# Designing a nanobody against a Nitrososphaerota response regulator

The target was a response regulator from Nitrososphaerota, possibly a single domain of the protein. Its site combined two helical surfaces with the strand and loops beside them, offering hydrophobic side chains, acidic groups and exposed backbone.

Target sequence: MATANKIRVLIIDDNEDVTEAVSDYIESIGDSCTSVNDGKQGLEVIKKEGHNYDAIILDLAMPDFSGYQVLESLKNQGLIEPNNIIIFTASSILDKDVQELMLIGIKTILPKPLSLEHLDETINRFRH

Starting nanobody: EVQLVESGGGLVQAGGSLRLSCVASGIKSSIYNMAWYRQPPGNERDWVATILDDQIFYADSVKGRFTVSRDNAKNTLYLQMNSLEPEDTATYYCWDMLYFIWGQGTLVTVSS

Backbone model:
Amino acid sequence: MATANKIRVLIIDDNEDVTEAVSDYIESIGDSCTSVNDGKQGLEVIKKEGHNYDAIILDLAMPDFSGYQVLESLKNQGLIEPNNIIIFTASSILDKDVQELMLIGIKTILPKPLSLEHLDETINRFRH
Amino acid sequence: EVQLVESGGGLVQAGGSLRLSCVASGIKSSIYNMAWYRQPPGNERDWVATILDDQIFYADSVKGRFTVSRDNAKNTLYLQMNSLEPEDTATYYCWDMLYFIWGQGTLVTVSS
Repeated sequence: MATANKIRVLIIDDNEDVTEAVSDYIESIGDSCTSVNDGKQGLEVIKKEGHNYDAIILDLAMPDFSGYQVLESLKNQGLIEPNNIIIFTASSILDKDVQELMLIGIKTILPKPLSLEHLDETINRFRH
Repeated sequence: EVQLVESGGGLVQAGGSLRLSCVASGIKSSIYNMAWYRQPPGNERDWVATILDDQIFYADSVKGRFTVSRDNAKNTLYLQMNSLEPEDTATYYCWDMLYFIWGQGTLVTVSS
């Protein structure tokens, strides 16, 4: 009898309230979540361990090292498409930003604030 | 189970128009974050257009010729394709960003 896989999520967002809320929810349903509150540290985790995660949730607007800078580095190393990167973004986003994200291979952009119902639906799609 | 089914493809002459539909079934939520992609024969899947809630974004190659619209009551996303060119020949897919699912695709062939 096959058992469902435990989903492993990485969230990169400088807002500790956001990462705590997301992490607490994911763990409450039996899955695993790793939180990183710094863009540069988040980039290093993706480069070293990205293959260990079923999904990587990335905030774009982080101080010092933005999510855009994370994506630029990953693009330059061919690491966008091998990783399931989900963009968290503010309710409005510039047309040129969306076009650039889609062209580098991002397939999923979700708005902030994220409802727990939507997060649950999204996480369950990675369950095998 | 959530499923996406594209339809409306077919053979059309250059300069013609087609409207594609992507019907979502099994959805408990609305279809707000979705995209259209296309895969030309023998090529990779290319981005065509994205809808994020009320905002719609297009690839440069289709801007001004293609229009996305949504009918929430029918859980249907549309792609209106005008001024079709032979280079638009492809299998067209819709993608749901919340559910991470592709449709099965609908073939569009534009003859010169």

All structures and effects on binding described here are computed estimates, not measurements. Numbering is sequential along each chain, not by an antibody scheme. Residues belong to the nanobody unless identified as the target's. Each variant was built on and compared with the current lead, initially the starting nanobody.

## Met97Ile/Leu98Tyr

In CDR3, Met97 lay against target Met102, Lys107, Thr108 and Ile109. Leu98 touched target His118 and hydrogen-bonded through its backbone to target Thr122.

The pair was predicted to destabilize the complex greatly. No reliable binding pose emerged. Branched isoleucine or bulky tyrosine may have fitted poorly, but their effects could not be separated.

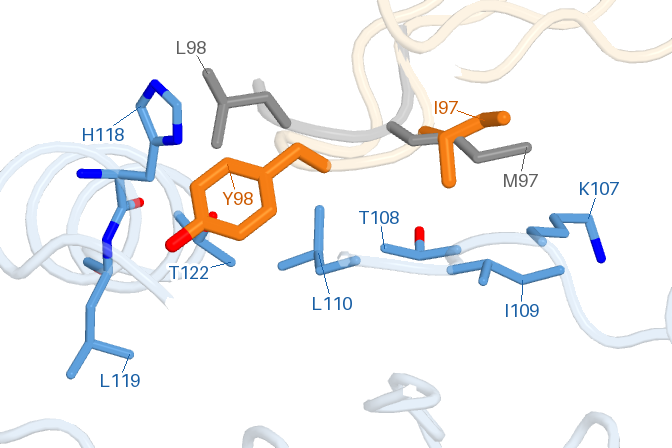
Met97Ile/Leu98Tyr overlaid on the earlier pose near target Ile109 and His118, with old side chains gray, new ones orange and target residues blue. Throughout, dashed lines are the polar contacts of just the one model drawn; the description keeps to bonds found in a majority of the models.

## Phe57His/Met97Asn

Phe57 in CDR2 rested on target Asp95 and Val98, while Met97 reached target Met102 and the neighboring strand.

The calculation strongly disfavored this variant and could not place it with confidence. Both mutations made a packing side chain more polar, probably sacrificing hydrophobic contact.

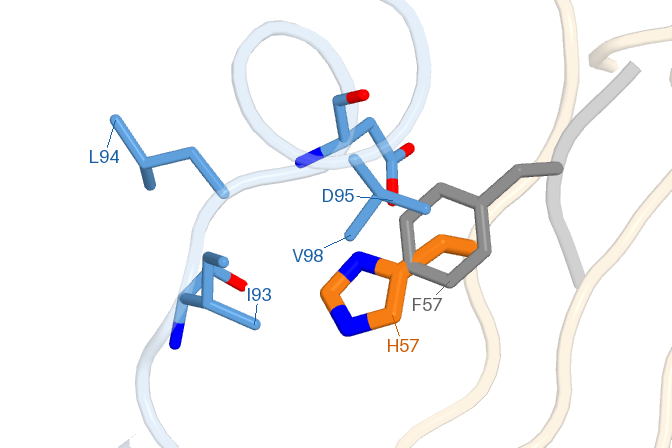
Phe57His near target Asp95 and Val98.

## Tyr58Phe/Leu98Arg

Tyr58 in CDR2 used its backbone to hydrogen-bond to target Gln99, and Leu98 sat against target His118.

These mutations were disfavored by the calculation, and the pose was uncertain. Phenylalanine retains the same backbone groups, so the long, charged arginine was the likelier cause, though it was not tested alone.

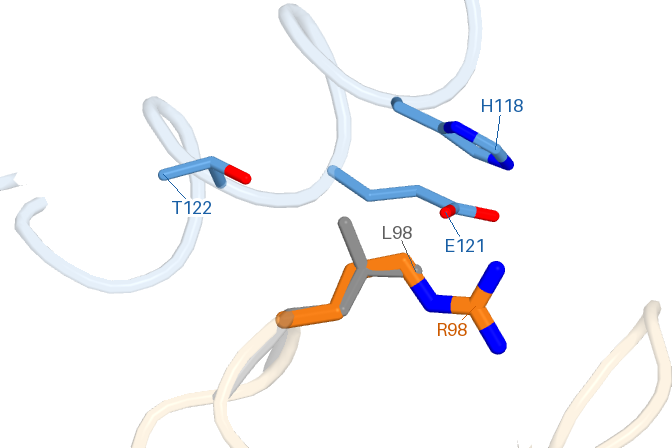
Leu98Arg near target His118, Glu121 and Thr122.

## Phe57Gln

Only the ring covering target Asp95 and Val98 was replaced here.

Glutamine was predicted to destabilize the complex, leaving no dependable pose. A polar amide is presumably a poor cover for the target's valine.

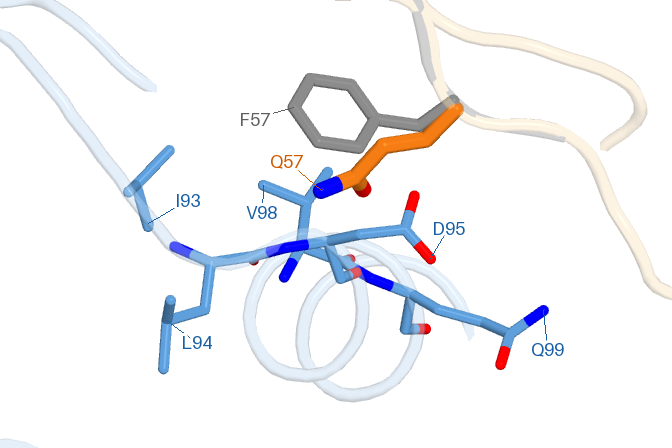
Phe57Gln overlaid on the earlier pose near target Asp95, Val98 and Gln99.

## Phe100Asn

Phe100 in CDR3 nestled among target Ile86, Thr108, Thr122, Arg125 and Phe126.

The calculation strongly disfavored asparagine, and the binding geometry was unresolved. A short, polar side chain probably left this largely hydrophobic pocket unfilled.

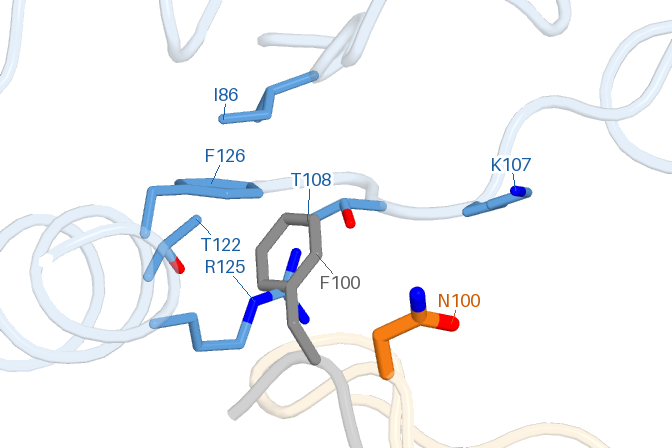
Phe100Asn near target Ile86, Thr122 and Phe126.

## Leu98Asn/Phe100Met

Leu98 contacted target His118 and Thr122, and Phe100 occupied the pocket by target Ile86 and Phe126.

Together the mutations were predicted to stabilize the complex, and the variant became the current lead. Met100 packed against target Thr122 and Phe126. Asn98 gave up the contact with target His118 but added a backbone-to-backbone hydrogen bond with target Thr122.

Elsewhere, Ser29 and Tyr99 gained hydrogen bonds to target Glu121, and Tyr32 met target His118. Asn33 lost its bond to the backbone of target Ile109, while Trp47 and Leu52 parted from target Leu103 and Val98, respectively. Flexible methionine may have let the nanobody settle closer to the helix bearing target Glu121, but neither mutation could be credited alone.

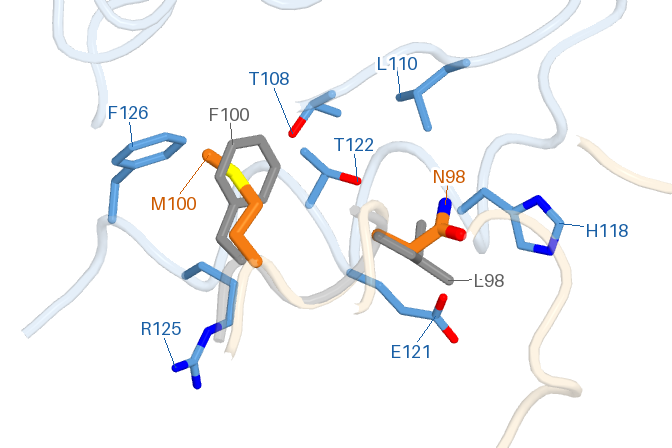
Leu98Asn/Phe100Met near target His118, Thr122 and Phe126.

## Tyr99Gln

Tyr99 in CDR3 packed against and hydrogen-bonded to target Glu121, while its backbone bonded to target Arg125.

Predicted stability was essentially unchanged, and the current lead stayed. Gln99 kept only the backbone bond, but Tyr37 reached target Lys107 and the Met97 backbone bonded to target Thr108. The ring seemed dispensable, or these gains offset its loss.

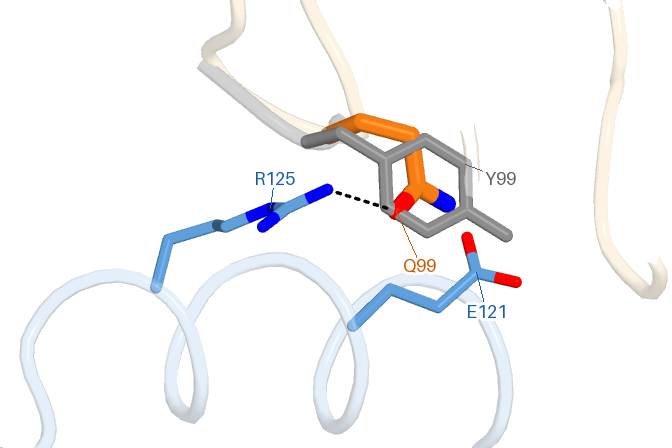
Tyr99Gln beside target Glu121 and Arg125.

## Lys28Met/Phe57Leu

Lys28 in CDR1 only grazed target Glu117. Phe57 now covered target Ile93 as well as Asp95 and Val98.

The calculation disfavored the pair. Met28 packed on target Glu117, and Leu57 lost target Ile93. Trp47, Leu52 and Gln55 recovered their starting contacts, but the bond from Ser29, the packing of Tyr32 and the added Asn98 backbone bond disappeared. Removing a positive charge near an acidic helix may have contributed, as may the smaller side chain at 57.

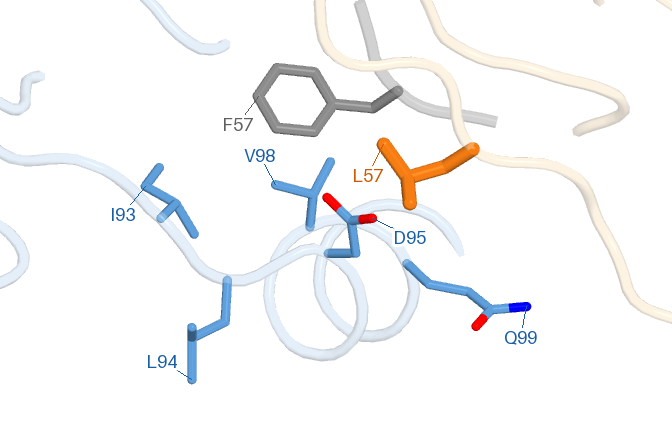
Phe57Leu near target Ile93, Asp95 and Val98.

## Leu52Met

Leu52 in CDR2 leaned on target Ile109.

Methionine was predicted to destabilize the complex severely, and no trustworthy pose was found. Since both side chains are hydrophobic, leucine's shorter, branched shape probably mattered.

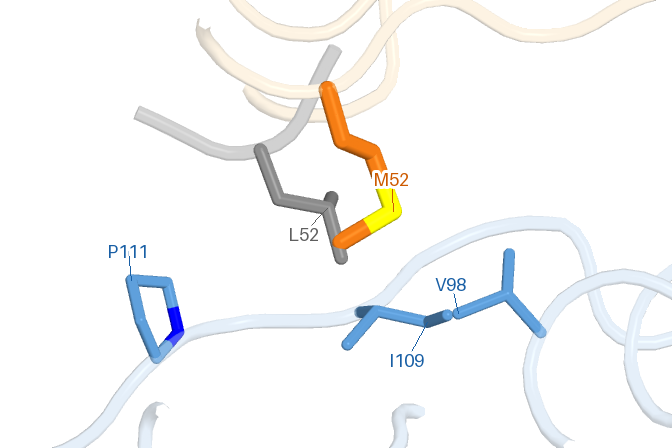
Leu52Met near target Val98, Ile109 and Pro111.

## Phe57Arg/Ile101Val

Phe57 spanned target Ile93, Asp95 and Val98, whereas Ile101 in CDR3 merely brushed target Arg125.

This variant was heavily disfavored by the calculation, and its placement was doubtful. Ile101 had little contact to lose, so suspicion fell on putting a charge over the hydrophobic patch, even with target Asp95 nearby.

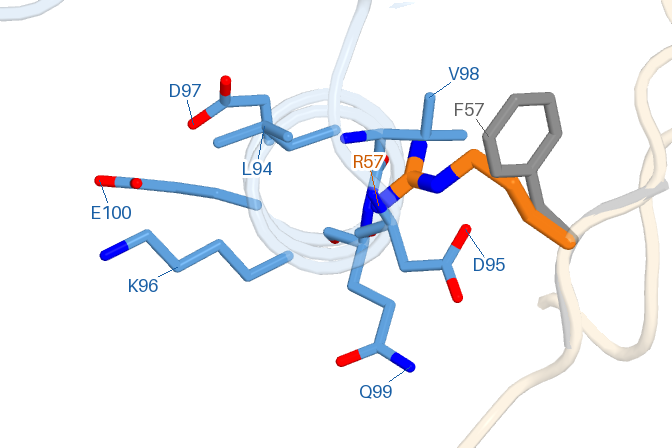
Phe57Arg overlaid on the earlier pose near target Asp95, Val98 and Gln99.

## Phe57Met/Tyr99Leu

These mutations replaced the rings lying on target Ile93, Asp95 and Val98 and on target Glu121.

The calculation was about indifferent to the pair, so it was not carried forward. Met57 kept target Asp95 and Val98. Leu99 still packed on target Glu121 and bonded through its backbone to target Arg125, but lost the hydrogen bond to the glutamate. Surrounding contacts shifted as in Lys28Met/Phe57Leu, so those shifts did not explain the differing outcomes. Methionine apparently supplied enough nonpolar surface in this combination.

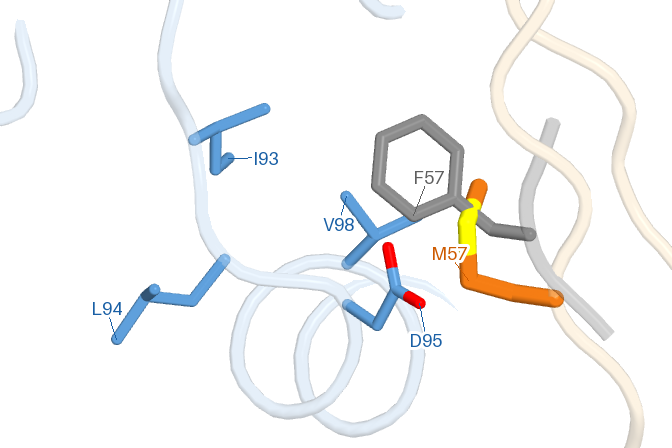
Phe57Met near target Ile93, Asp95 and Val98.

## Gln55Arg

Gln55 in CDR2 made only glancing contact with target Ser91 and Ile93.

Arginine was predicted to stabilize the complex, making this the current lead. Arg55 hydrogen-bonded to the backbone of both loop residues and formed a salt bridge with target Asp95. Trp47 and Leu52 regained target Leu103 and Val98, while Ser29 and Tyr32 lost their contacts with target Glu121 and His118. The long, positive side chain probably suited a spot where backbone carbonyls and a carboxylate lay together.

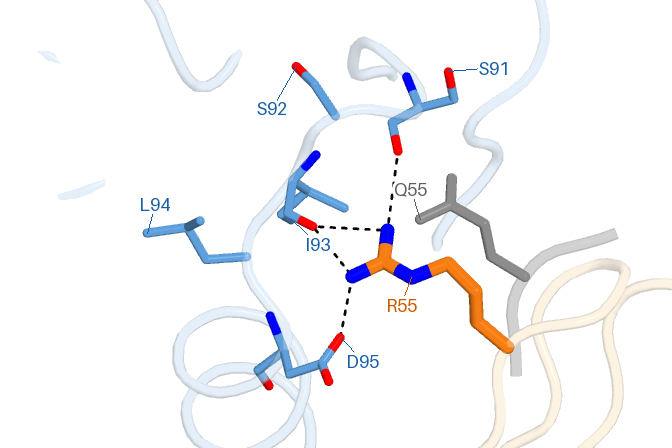
Gln55Arg near target Ser91, Ile93 and Asp95.

## Met97Gln/Asn98Ile

Met97 packed against target Met102 and the strand from Lys107 to Ile109. The Asn98 backbone bonded to target Thr122.

The pair was predicted to destabilize the complex. Gln97 touched target Thr108 and bonded to the backbone of target Ile109 but lost target Met102 and Lys107. Ile98 kept its backbone bond and reached target His118. Thr50 met target Met102, while Trp47 and Leu52 again lost target Leu103 and Val98. The new hydrogen bond probably did not repay the lost hydrophobic packing.

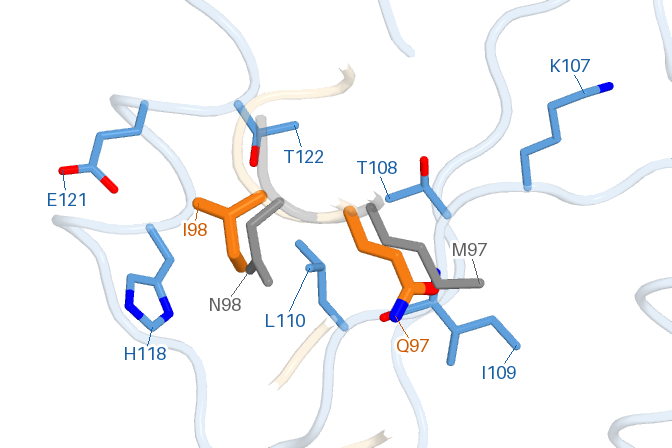
Met97Gln/Asn98Ile near target Thr108, Ile109 and His118.

## Met97Tyr

Here Met97, lying between target Met102 and Ile109, was changed alone.

The calculation strongly disfavored tyrosine and gave no credible pose. A rigid ring probably could not fit the space that a slender, flexible chain had filled.

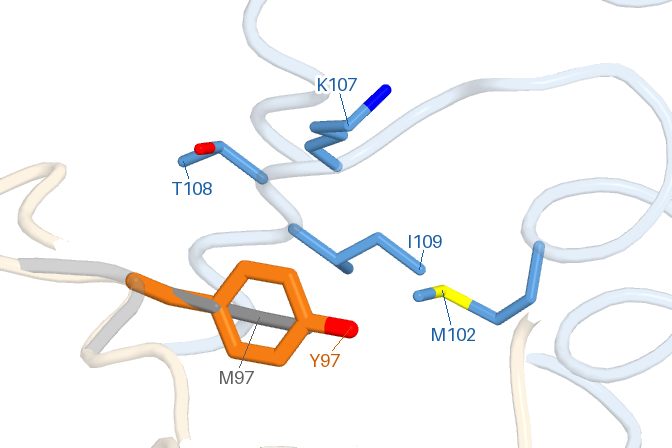
Met97Tyr overlaid on the earlier pose near target Met102, Lys107 and Ile109.

## Asn33Trp

Asn33 in CDR1 sat at the fringe of target Ile109, Leu110 and Pro111.

Tryptophan was disfavored by the calculation, although it packed against target Leu110, Pro111 and His118. The contacts did not explain this result. Crowding beside the target's polar backbone was one possibility.

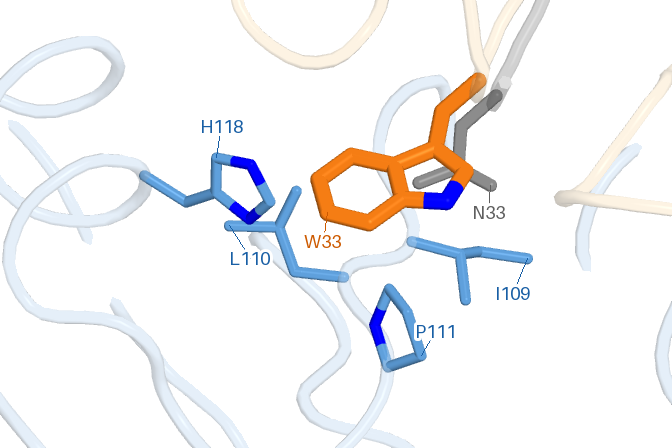
Asn33Trp near target Leu110, Pro111 and His118.

## Ser29Phe/Asn98Leu

Ser29 in CDR1 scarcely reached target His118 and Glu121, and Asn98 held target Thr122 through its backbone.

These mutations were predicted to stabilize the complex greatly, and the variant became the current lead. Phe29 lay across target Glu117, His118 and Glu121. The restored Leu98 packed on target Leu110 and His118 and kept the backbone bond. Asn33 again bonded to the backbone of target Ile109, and Arg55 packed on target Ile93. The two nonpolar side chains probably enclosed the target's histidine together, though their separate contributions were unknown.

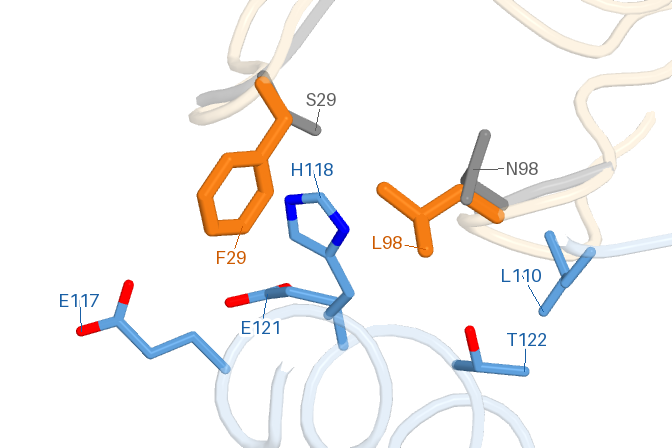
Ser29Phe/Asn98Leu near target Leu110, Glu117, His118 and Glu121.

## Asn33Ser/Met97Glu

Asn33 hydrogen-bonded to the backbone of target Ile109, and Met97 packed on target Met102, Thr108 and Ile109.

A large destabilization was predicted, with no well-defined pose. Glutamate likely forced a charge into nonpolar surroundings, and serine may have been too short to keep the hydrogen bond.

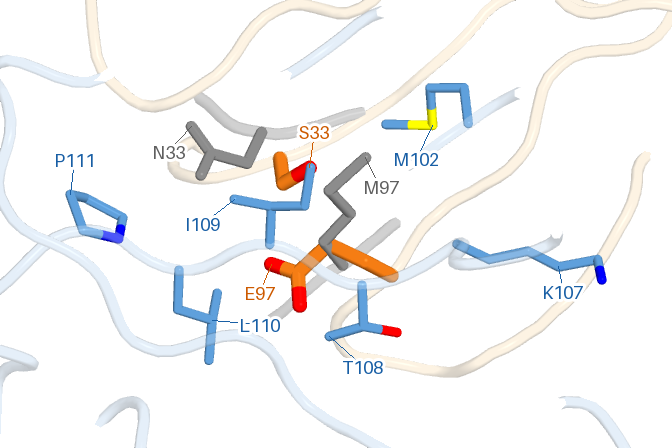
Asn33Ser/Met97Glu near target Met102, Thr108 and Ile109.

## What the predictions favor against this target

The best design was Ser29Phe/Gln55Arg/Phe100Met, with position 98 back to leucine. The calculation greatly favored it over the starting nanobody and modelled its interface with confidence.

Final nanobody: EVQLVESGGGLVQAGGSLRLSCVASGIKFSIYNMAWYRQPPGNERDWVATILDDRIFYADSVKGRFTVSRDNAKNTLYLQMNSLEPEDTATYYCWDMLYMIWGQGTLVTVSS

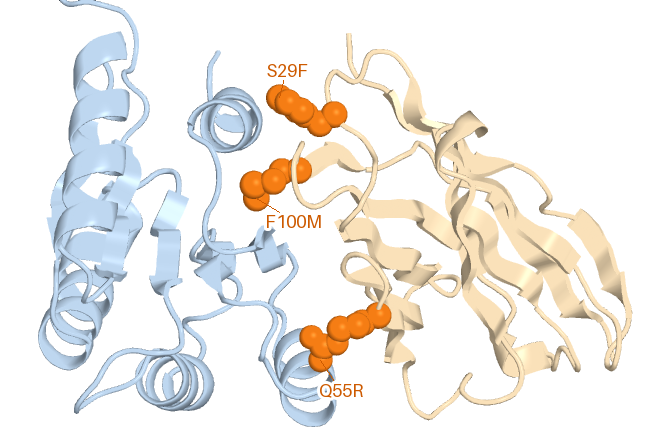
The final complex, with the target pale blue, the nanobody pale orange and side chains differing from the start as orange spheres.

The predictions favored a hydrophobic center of well-matched shapes: Met97 against target Met102 and Ile109, Leu52 against target Val98 and Ile109, and phenylalanine, or perhaps methionine, at 57 over target Val98. On the neighboring helix they favored Phe29 with Leu98 around target His118, and a sizeable nonpolar residue such as Met100 by target Phe126. Framework Trp47, Asp60 and Trp102, together with Trp95 in CDR3, also contacted the target but were never varied.

Polar groups were favored where they had suitable partners: Arg55 at the target's loop backbone and Asp95, and Asn33 at the backbone of target Ile109. Lys28 also formed a salt bridge with target Glu121 in the final model, while position 99 tolerated varied side chains.

The calculations argued against polar or charged residues at 57 and 97, asparagine at 100, methionine at 52 and bulky rings at 33 or 97. Every variant that replaced Met97 was disfavored, making it the clearest residue to preserve.